The target was the CRP-like cAMP-binding protein from Hoyosella, possibly a single domain of it.

Target sequence: MPLRPDDVDALAARIQARSYDFAERIFTGGEASAGVWIVKSGRVELTVGSGKRRVVVQILRGGDVDGDVQHFLGHPMPYSAHALGDATLLFLGVRDFEDLLSRHPTVARRWLQTVAQRVATSQDRIIGLLGCGMVEQVARMLIDEAVDGVVELPQKTLAAMLGVQRQSLNRVLKKFERAGFVRVRYSAVDILNMHGLAAAVTA

Starting nanobody, numbered sequentially along the chain: QVQLQESGGGLVQPGGSLRLSCAASGTSSDRYLQGWYRQAPGKERELVASILEDPFIFYAESVEGRFTISRDNVKNTLYLQMNSLKPEDTAMYYCRDANTNSWGQGTQVTVSS

The predicted pose of the binder on its target:
């Protein structure tokens, strides 16, 4: 069933744009999913645990979606979400989301494809974490997270994404810097030689 | 207030391609639901494609698989790539920002031998 102009107007009226500042909480682990979140702009950090046992599950960026799987399964959110800087998210409540899917099977099919893609991406991340040495893991992360040749994340966050100590990450970053592959800056890593990093991934 | 300007229309043979652009100017803090509409002579204006964010991209059944909507947030420009054009696609094409209910002036697309 095709989307009509009235459906676009109804969707525009039901979507809520919400703005967040650095470190502001978006949702808390353990809560029921209230709806679907779509990152419009900025970055969102998904975390489990605290202190030295804190793990960064994922960094969400523009176009990324969350909350849908937990709603479909009736499961609480398995992680907390915080903004890493100024972020704008779009929110569609559970009732409006279900109404959209039930009225528009074509949208529902595309949604299923998006969930399948996220499963495949998660499997790749698991393979990288379980099947690769530290040097390769860091190289993969830098390539995957770079935007216009820059990874704008602090080393604490990068280490938490890999589940390693910060000093272990720093040793690899220094190795890549000496090789001329990257330049380490405050809260950022510039990629100077993408080919060199890619070679480390294929070792 | 948002001002929208379409471009890229023209005359093309059946099976050809065109790429429409819609440049936005002025300011609105949250522009997130945009679309392309068309109106053929003697017919009502119809939705062609709409974009919120992936996966919220919607197409009219008559254009699915042939047209692709996209957006460049840096350039503040909405695009419609139209492939495998048919005479039935002949219309005035308008871009719209549903959040502000803003419309462009339109650009003519004519598919004819």
């Amino acid at each position: 069933m095709p989307l009509r102009p009235d459906d676009v107007d109804a969707l525009a009226a039901r979507i809520q744009a919400r703005s967040y500042d650095f470190a502001e909480r978006i949702f808390t682990g353990g809560e029921a999913s209230a709806g679907v979140w779509i990152v419009k702009s900025g970055r969102v950090e998904l975390t489990v645990g605290s202190g030295k046992r804190r793990v960064v599950v994922q960094i969400l960026r523009g176009g990324d979606v969350d909350g849908d799987v937990q709603h479909f399964l009736g499961h609480p959110m398995p992680y907390s979400a915080h903004a890493l800087g100024d972020a704008t998210l779009l929110f569609l409540g559970v009732r409006d989301f279900e109404d959209l899917l039930s009225r528009h099977p074509t949208v529902a099919r595309r949604w299923l494809q998006t969930v399948a893609q996220r499963v495949a991406t998660s499997q790749d991340r698991i393979i990288g974490l379980l099947g690769c040495g530290m040097v390769e893991q860091v190289a993969r992360m830098l390539i995957d997270e770079a935007v216009d040749g820059v990874v704008e994340l602090p080393q604490k966050t990068l280490a938490a994404m890999l589940g390693v100590q910060r000093q272990s990450l720093n040793r690899v970053l220094k190795k890549f810097e000496r090789a001329g592959f990257v330049r380490v800056r405050y809260s950022a890593v510039d990629i100077l030689n993408m080919h060199g990093l890619a070679a480390a991934v294929t070792a | 207030q948002v001002q929208l300007q379409e471009s890229g229309g023209g005359l093309v043979q059946p099976g050809g391609s065109l790429r429409l652009s819609c440049a936005a100017s002025g300011t609105s803090s949250d522009r997130y639901l945009q679309g392309w509409y068309r109106q053929a002579p003697g017919k009502e204006r119809e939705l062609v494609a709409s974009i919120l964010e992936d996966p919220f991209i919607f197409y009219a059944e008559s254009v699915e698989g042939r047209f692709t909507i996209s957006r460049d947030n840096v350039k503040n420009t909405l695009y419609l790539q139209m492939n495998s054009l048919k005479p039935e696609d002949t219309a005035m094409y308008y871009c719209r920002d549903a959040n502000t209910n803003s419309w462009g002036q339109g650009t003519q697309v004519t598919v004819s031998s």

All structures and changes in binding described here were computed, not measured.

The first round made one mutation, Y32→F, and the predicted hold on the target became looser. Y32, in the binder's CDR1, had rested against target I15, K40 and L90. Phenylalanine keeps the ring and drops only the hydroxyl, yet the variant could not be placed reliably on the target. This suggested that the hydroxyl mattered, although the starting contacts did not show why.

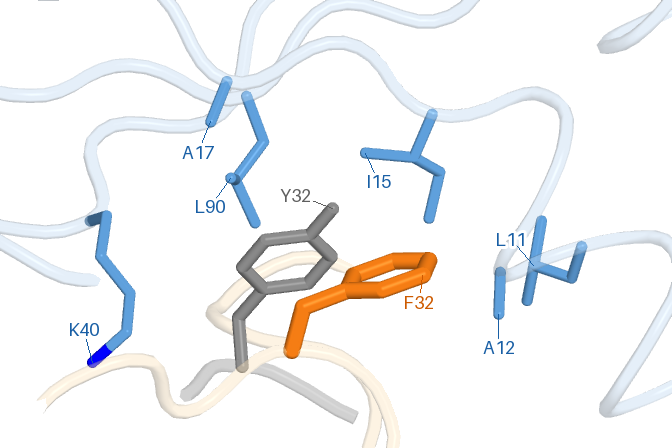
Y32→F near target I15, K40 and L90, with the old side chain in gray, the new one in orange and target residues in blue. Throughout, dashed lines are the polar contacts of just the one model drawn; the text goes by what most predictions agree on, which may be fewer bonds.

Following Y32→M, S50→D, D54→T and I57→W in round two, the nanobody was expected to bind less tightly. Methionine removed the ring at position 32. In CDR2, S50 had only grazed target V8, D54 had grazed target G63, and I57 had made a backbone hydrogen bond to target R110. No dependable pose emerged. A charge beside the greasy V8 could have been costly, but the mutations could not be judged separately.

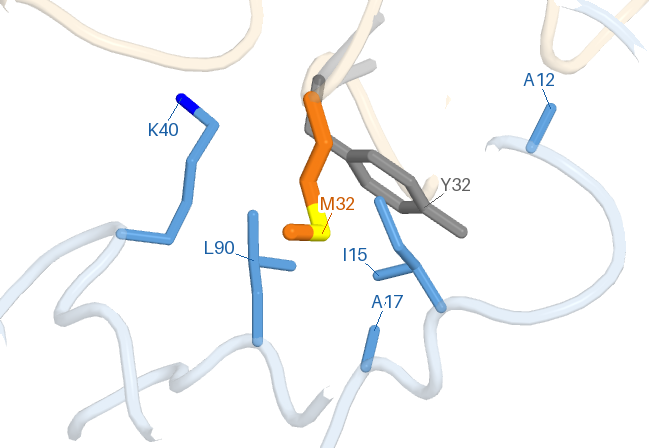
Y32→M near target I15, K40 and L90.

Incorporating R31→W in round three left predicted affinity about the same, and the parent sequence was retained. R31, in CDR1, had made only marginal contact with target K40. Tolerance of so different a side chain would fit a position at the edge of the interface, though the variant's placement was uncertain.

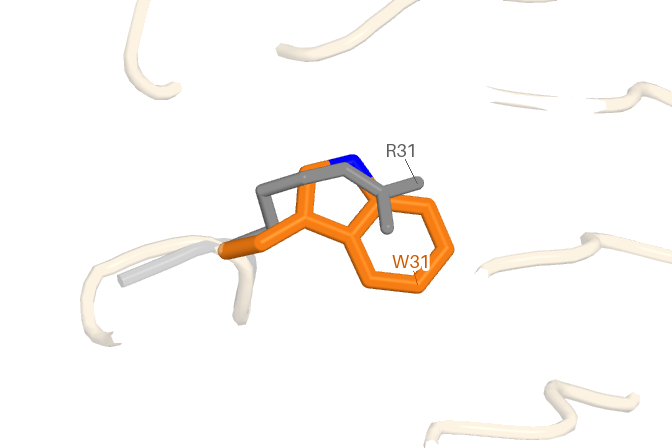
R31→W, with no target residue close enough to be drawn.

I'd call round four, L33→I with I57→Y, a predicted loser for binding. L33, in CDR1, had sat against target V8, L11 and A12, a nonpolar patch on a helix. Isoleucine is just as hydrophobic but branches nearer the backbone, so it may have fitted less well. Tyrosine also added bulk beside target R110, and without a trustworthy pose either mutation could have been responsible.

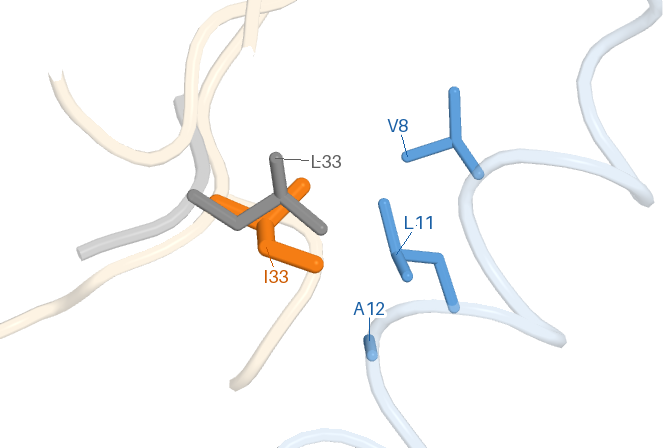
L33→I near target V8, L11 and A12.

Relative to the parent sequence, I57→V with F58→N in round five seemed to disfavor the modelled complex. F58, in CDR2, had covered target L3, L11 and V107, which a small polar asparagine would do poorly. Valine could in principle keep the backbone hydrogen bond at position 57. The lost ring was therefore the likelier cause, although the new contacts were unresolved.

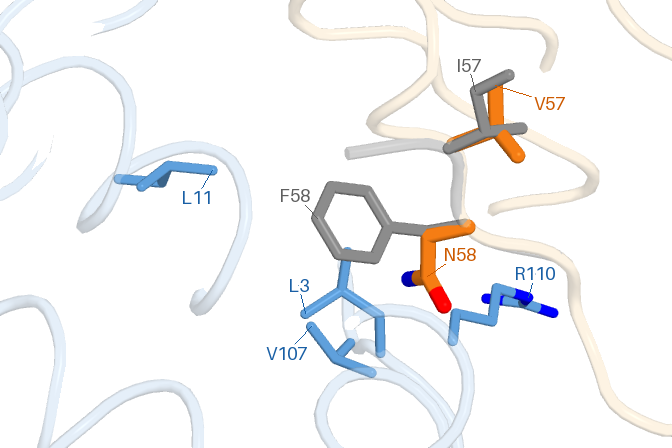
F58→N and I57→V near target L3, L11, V107 and R110.

Round six combined E53→H, P55→I, F58→I and R96→N, and the computed grip weakened. Binder E53 had touched target I38 and formed a salt bridge with target K40, while R96 in CDR3 had paired with target D9. Binder P55 had leaned on target W111 and T114. The variant gave up these charge pairs along with the ring at position 58, and it had no convincing pose to show which loss mattered.

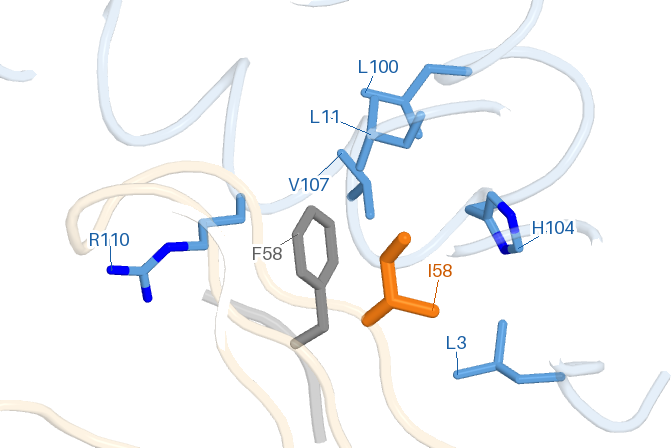
F58→I near target L3, L11 and V107.

After E53→G and P55→A in round seven, the nanobody was predicted to bind more tightly, and this variant became the parent sequence. G53 had no steady contact, so the salt bridge from this position to target K40 had been dispensable. A55 lay against target G63, whereas proline had met W111 and T114. Binder F56 gained target V65 and left L100, and binder L52 left target L90. Adding glycine and removing proline both free the backbone, so CDR2 may have settled into a better fit. Neither mutation was tested alone.

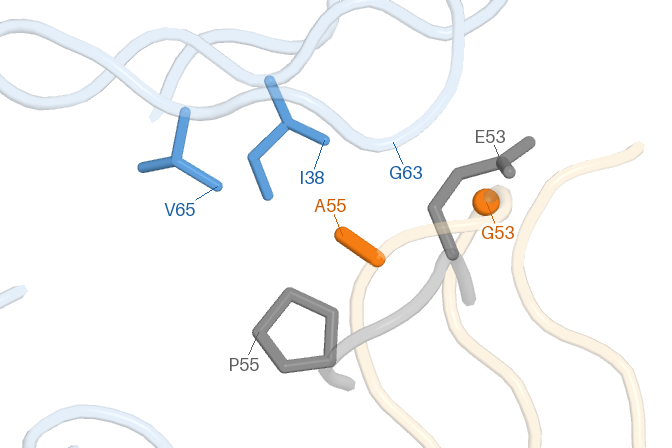
P55→A and E53→G near target I38, G63 and V65.

Introducing Y32→T, L33→T, S50→R and F58→Y in round eight sharply reduced predicted affinity. In the new parent sequence, Y32 both packed against the target and hydrogen-bonded to the backbone of its I15. Threonine was probably too short to do the same, and too polar to replace L33 against target V8, L11 and A12. Arginine added bulk and charge near target V8, while tyrosine kept the ring that had met target L3 and V107. The complex could not be modelled with confidence.

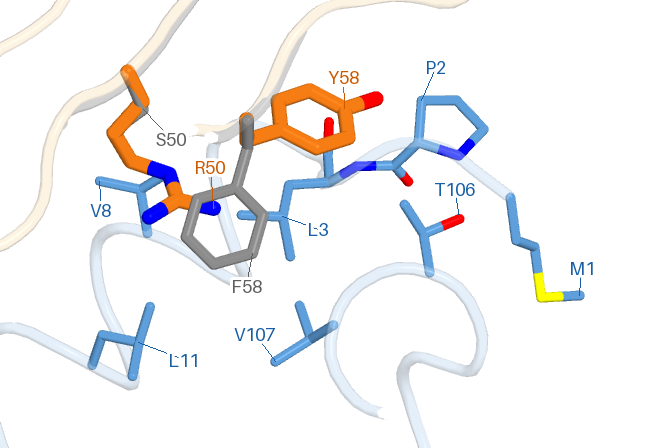
F58→Y and S50→R near target L3, V8, L11 and V107.

I'd rate round nine, L52→P with I57→T, a heavy loser for predicted binding. Binder L52 had packed against target I15, while I57 by now only brushed target R110. Proline would shorten the hydrophobic reach and constrain the start of CDR2, making it the more plausible culprit, but no reliable structure supported that inference.

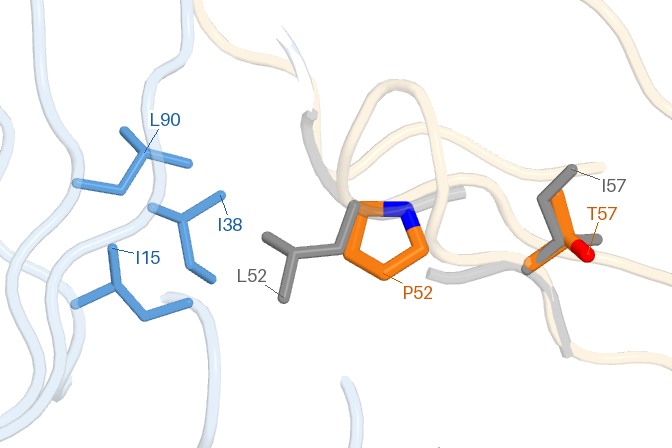
L52→P and I57→T near target I15, I38 and L90.

Compared with the parent sequence, R31→Y, L52→G, D54→Y and R96→N in round ten appeared to strongly disfavor complex formation in the prediction. Glycine removed the side chain that had met target I15, and asparagine again gave up the salt bridge to target D9. The tyrosines replaced residues that had just skimmed target K40 and, for D54, also G62 and G63. The pose was uncertain and the blame could not be divided.

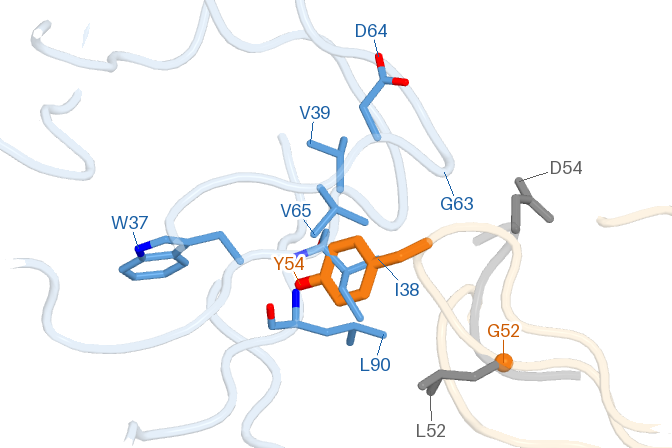
L52→G and D54→Y near target I38, G63, V65 and L90.

The mutations in round eleven were D54→N and F56→L, and the predicted hold was looser. Binder F56 had spread across target I38, V65, R110, W111 and T114, whereas leucine reached only I38 and W111. N54 stayed peripheral, grazing target G63, and binder L52 regained target L90. The simplest reading was that leucine underfilled a site suited to a broad aromatic ring.

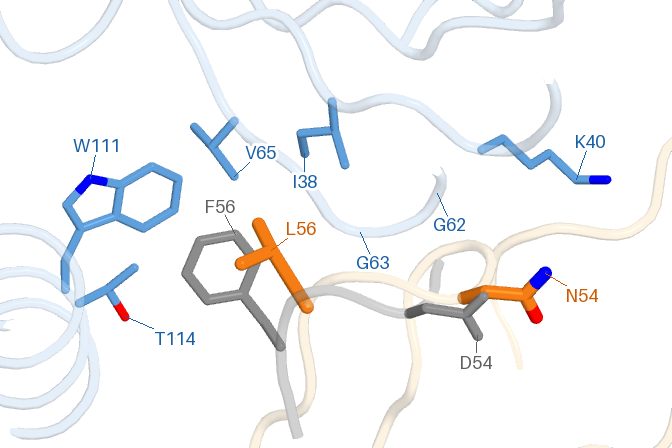
F56→L and D54→N near target I38, G63, V65, W111 and T114.

With L33→F and F58→Y in round twelve, the nanobody was expected to bind far less tightly. Phenylalanine may have crowded the surface of target V8, L11 and A12, where leucine had fitted. Tyrosine added a hydroxyl to the ring lying on target L3 and V107. With no secure placement, this round alone could not separate the two.

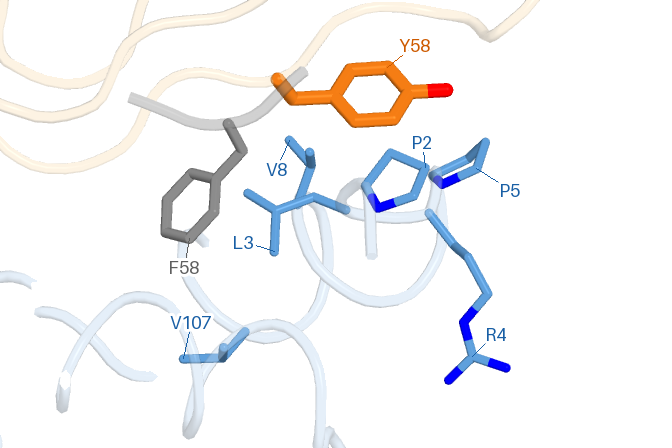
F58→Y near target P2, L3, V8 and V107.

Incorporating R31→S, G53→H, D54→K and Y59→F in round thirteen boosted predicted affinity, and all four were carried forward. Where glycine had offered no steady contact, H53 packed against target K40 and hydrogen-bonded to its backbone. F59 met target R110, which tyrosine had not steadily done, and binder A55 added target I38. S31 remained marginal near target K40, as did K54 near target G62 and G63. Histidine offered an attractive explanation, but it was not isolated, and its presence had not rescued round six.

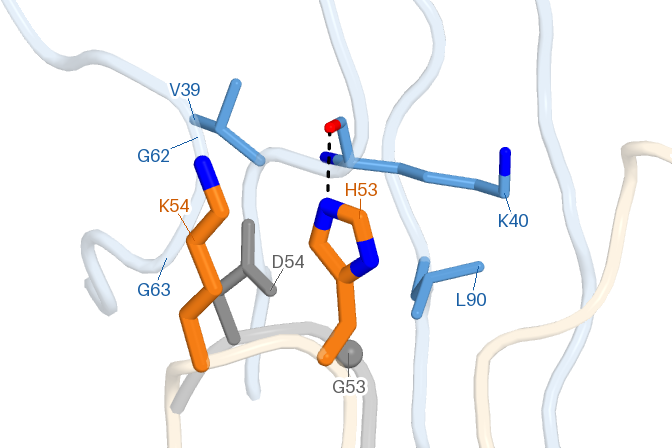
G53→H and D54→K near target K40, G62 and G63.

I'd count round fourteen, A55→D with F56→L, as a large predicted loss. A55 had fitted against target I38 and G63, while aspartate merely brushed target G63 and T114. F56 had engaged target V107, R110, W111 and T114, but leucine kept only W111. The damage spread along CDR2, as L52 left target I38 and H53 lost its packing and hydrogen bond with target K40. A charge in a snug, largely nonpolar spot may have compounded the loss of the ring.

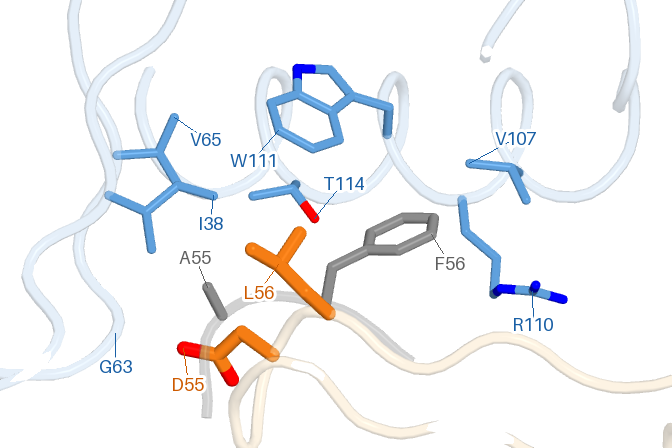
F56→L and A55→D near target I38, G63, V107, R110, W111 and T114.

Relative to the parent sequence, F58→Y alone in round fifteen seemed to favor the modelled complex, and it was kept. Phenylalanine had touched target L3, L11 and V107. Tyrosine retained L3 and V107 and added a hydrogen bond to the L3 backbone, which probably outweighed its departure from L11 and binder F56's loss of target T114. The same mutation had appeared in rounds eight and twelve, both times with a replacement for L33. Its companions were thus the likelier cause of those losses, though the parent sequence had also changed since.

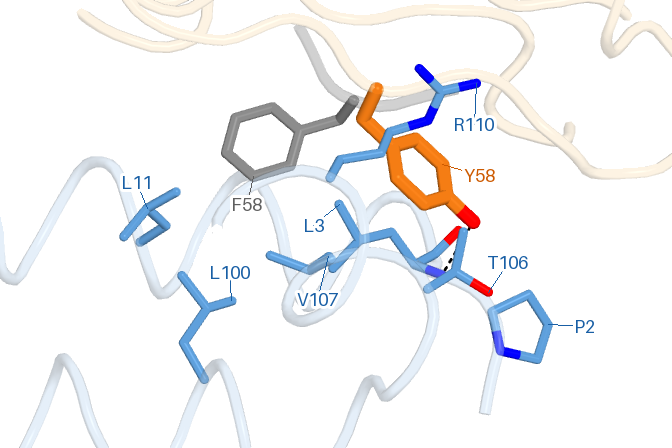
F58→Y near target L3, L11 and V107.

The best design overall carried R31→S, E53→H, D54→K, P55→A, F58→Y and Y59→F. It was predicted to bind far better than the starting nanobody, with a confidently modelled interface.

Final sequence: QVQLQESGGGLVQPGGSLRLSCAASGTSSDSYLQGWYRQAPGKERELVASILHKAFIYFAESVEGRFTISRDNVKNTLYLQMNSLKPEDTAMYYCRDANTNSWGQGTQVTVSS

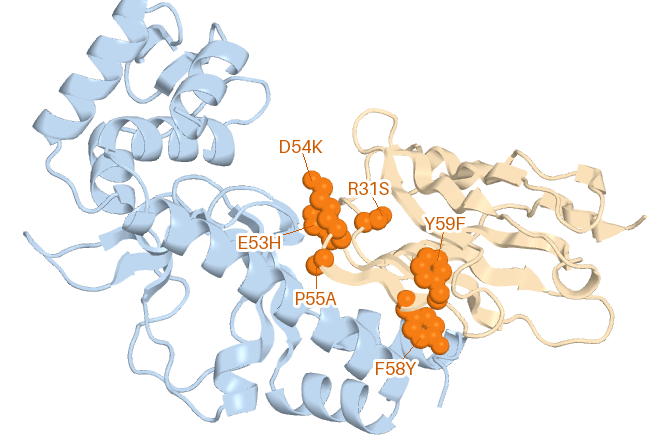
The whole final complex, with the target in pale blue, the binder in pale orange and the side chains that differ from the start as orange spheres.

For this target, the predictions favored a hydrophobic interface carried by CDR1 and CDR2. They favored tyrosine at binder position 32, against target I15, K40 and L90, and at position 58, against target L3 and V107 with a hydrogen bond to the L3 backbone. These preferences had the support of single mutations. Evidence from combinations favored leucine at 33 for target V8, L11 and A12, leucine at 52 for target I15 and I38, and phenylalanine at 56 for target V107, R110 and W111. It also favored a small alanine at 55, against target I38 and G63, and histidine at 53, bonded to the target K40 backbone.

Around that core, binder framework residues Y37 and L47 covered target P5, L3 and V8. Salt bridges joined binder D30 to target K40, binder E64 to target R110, and binder R96 to target D9, though none of these was tested alone. Binder positions 31 and 54 were peripheral and looked more open to change. The predictions argued against removing the hydroxyl at 32 and, less directly, against losing the rings at 56 and 58, replacing the leucines at 33 and 52, or putting a charge at 50 or 55.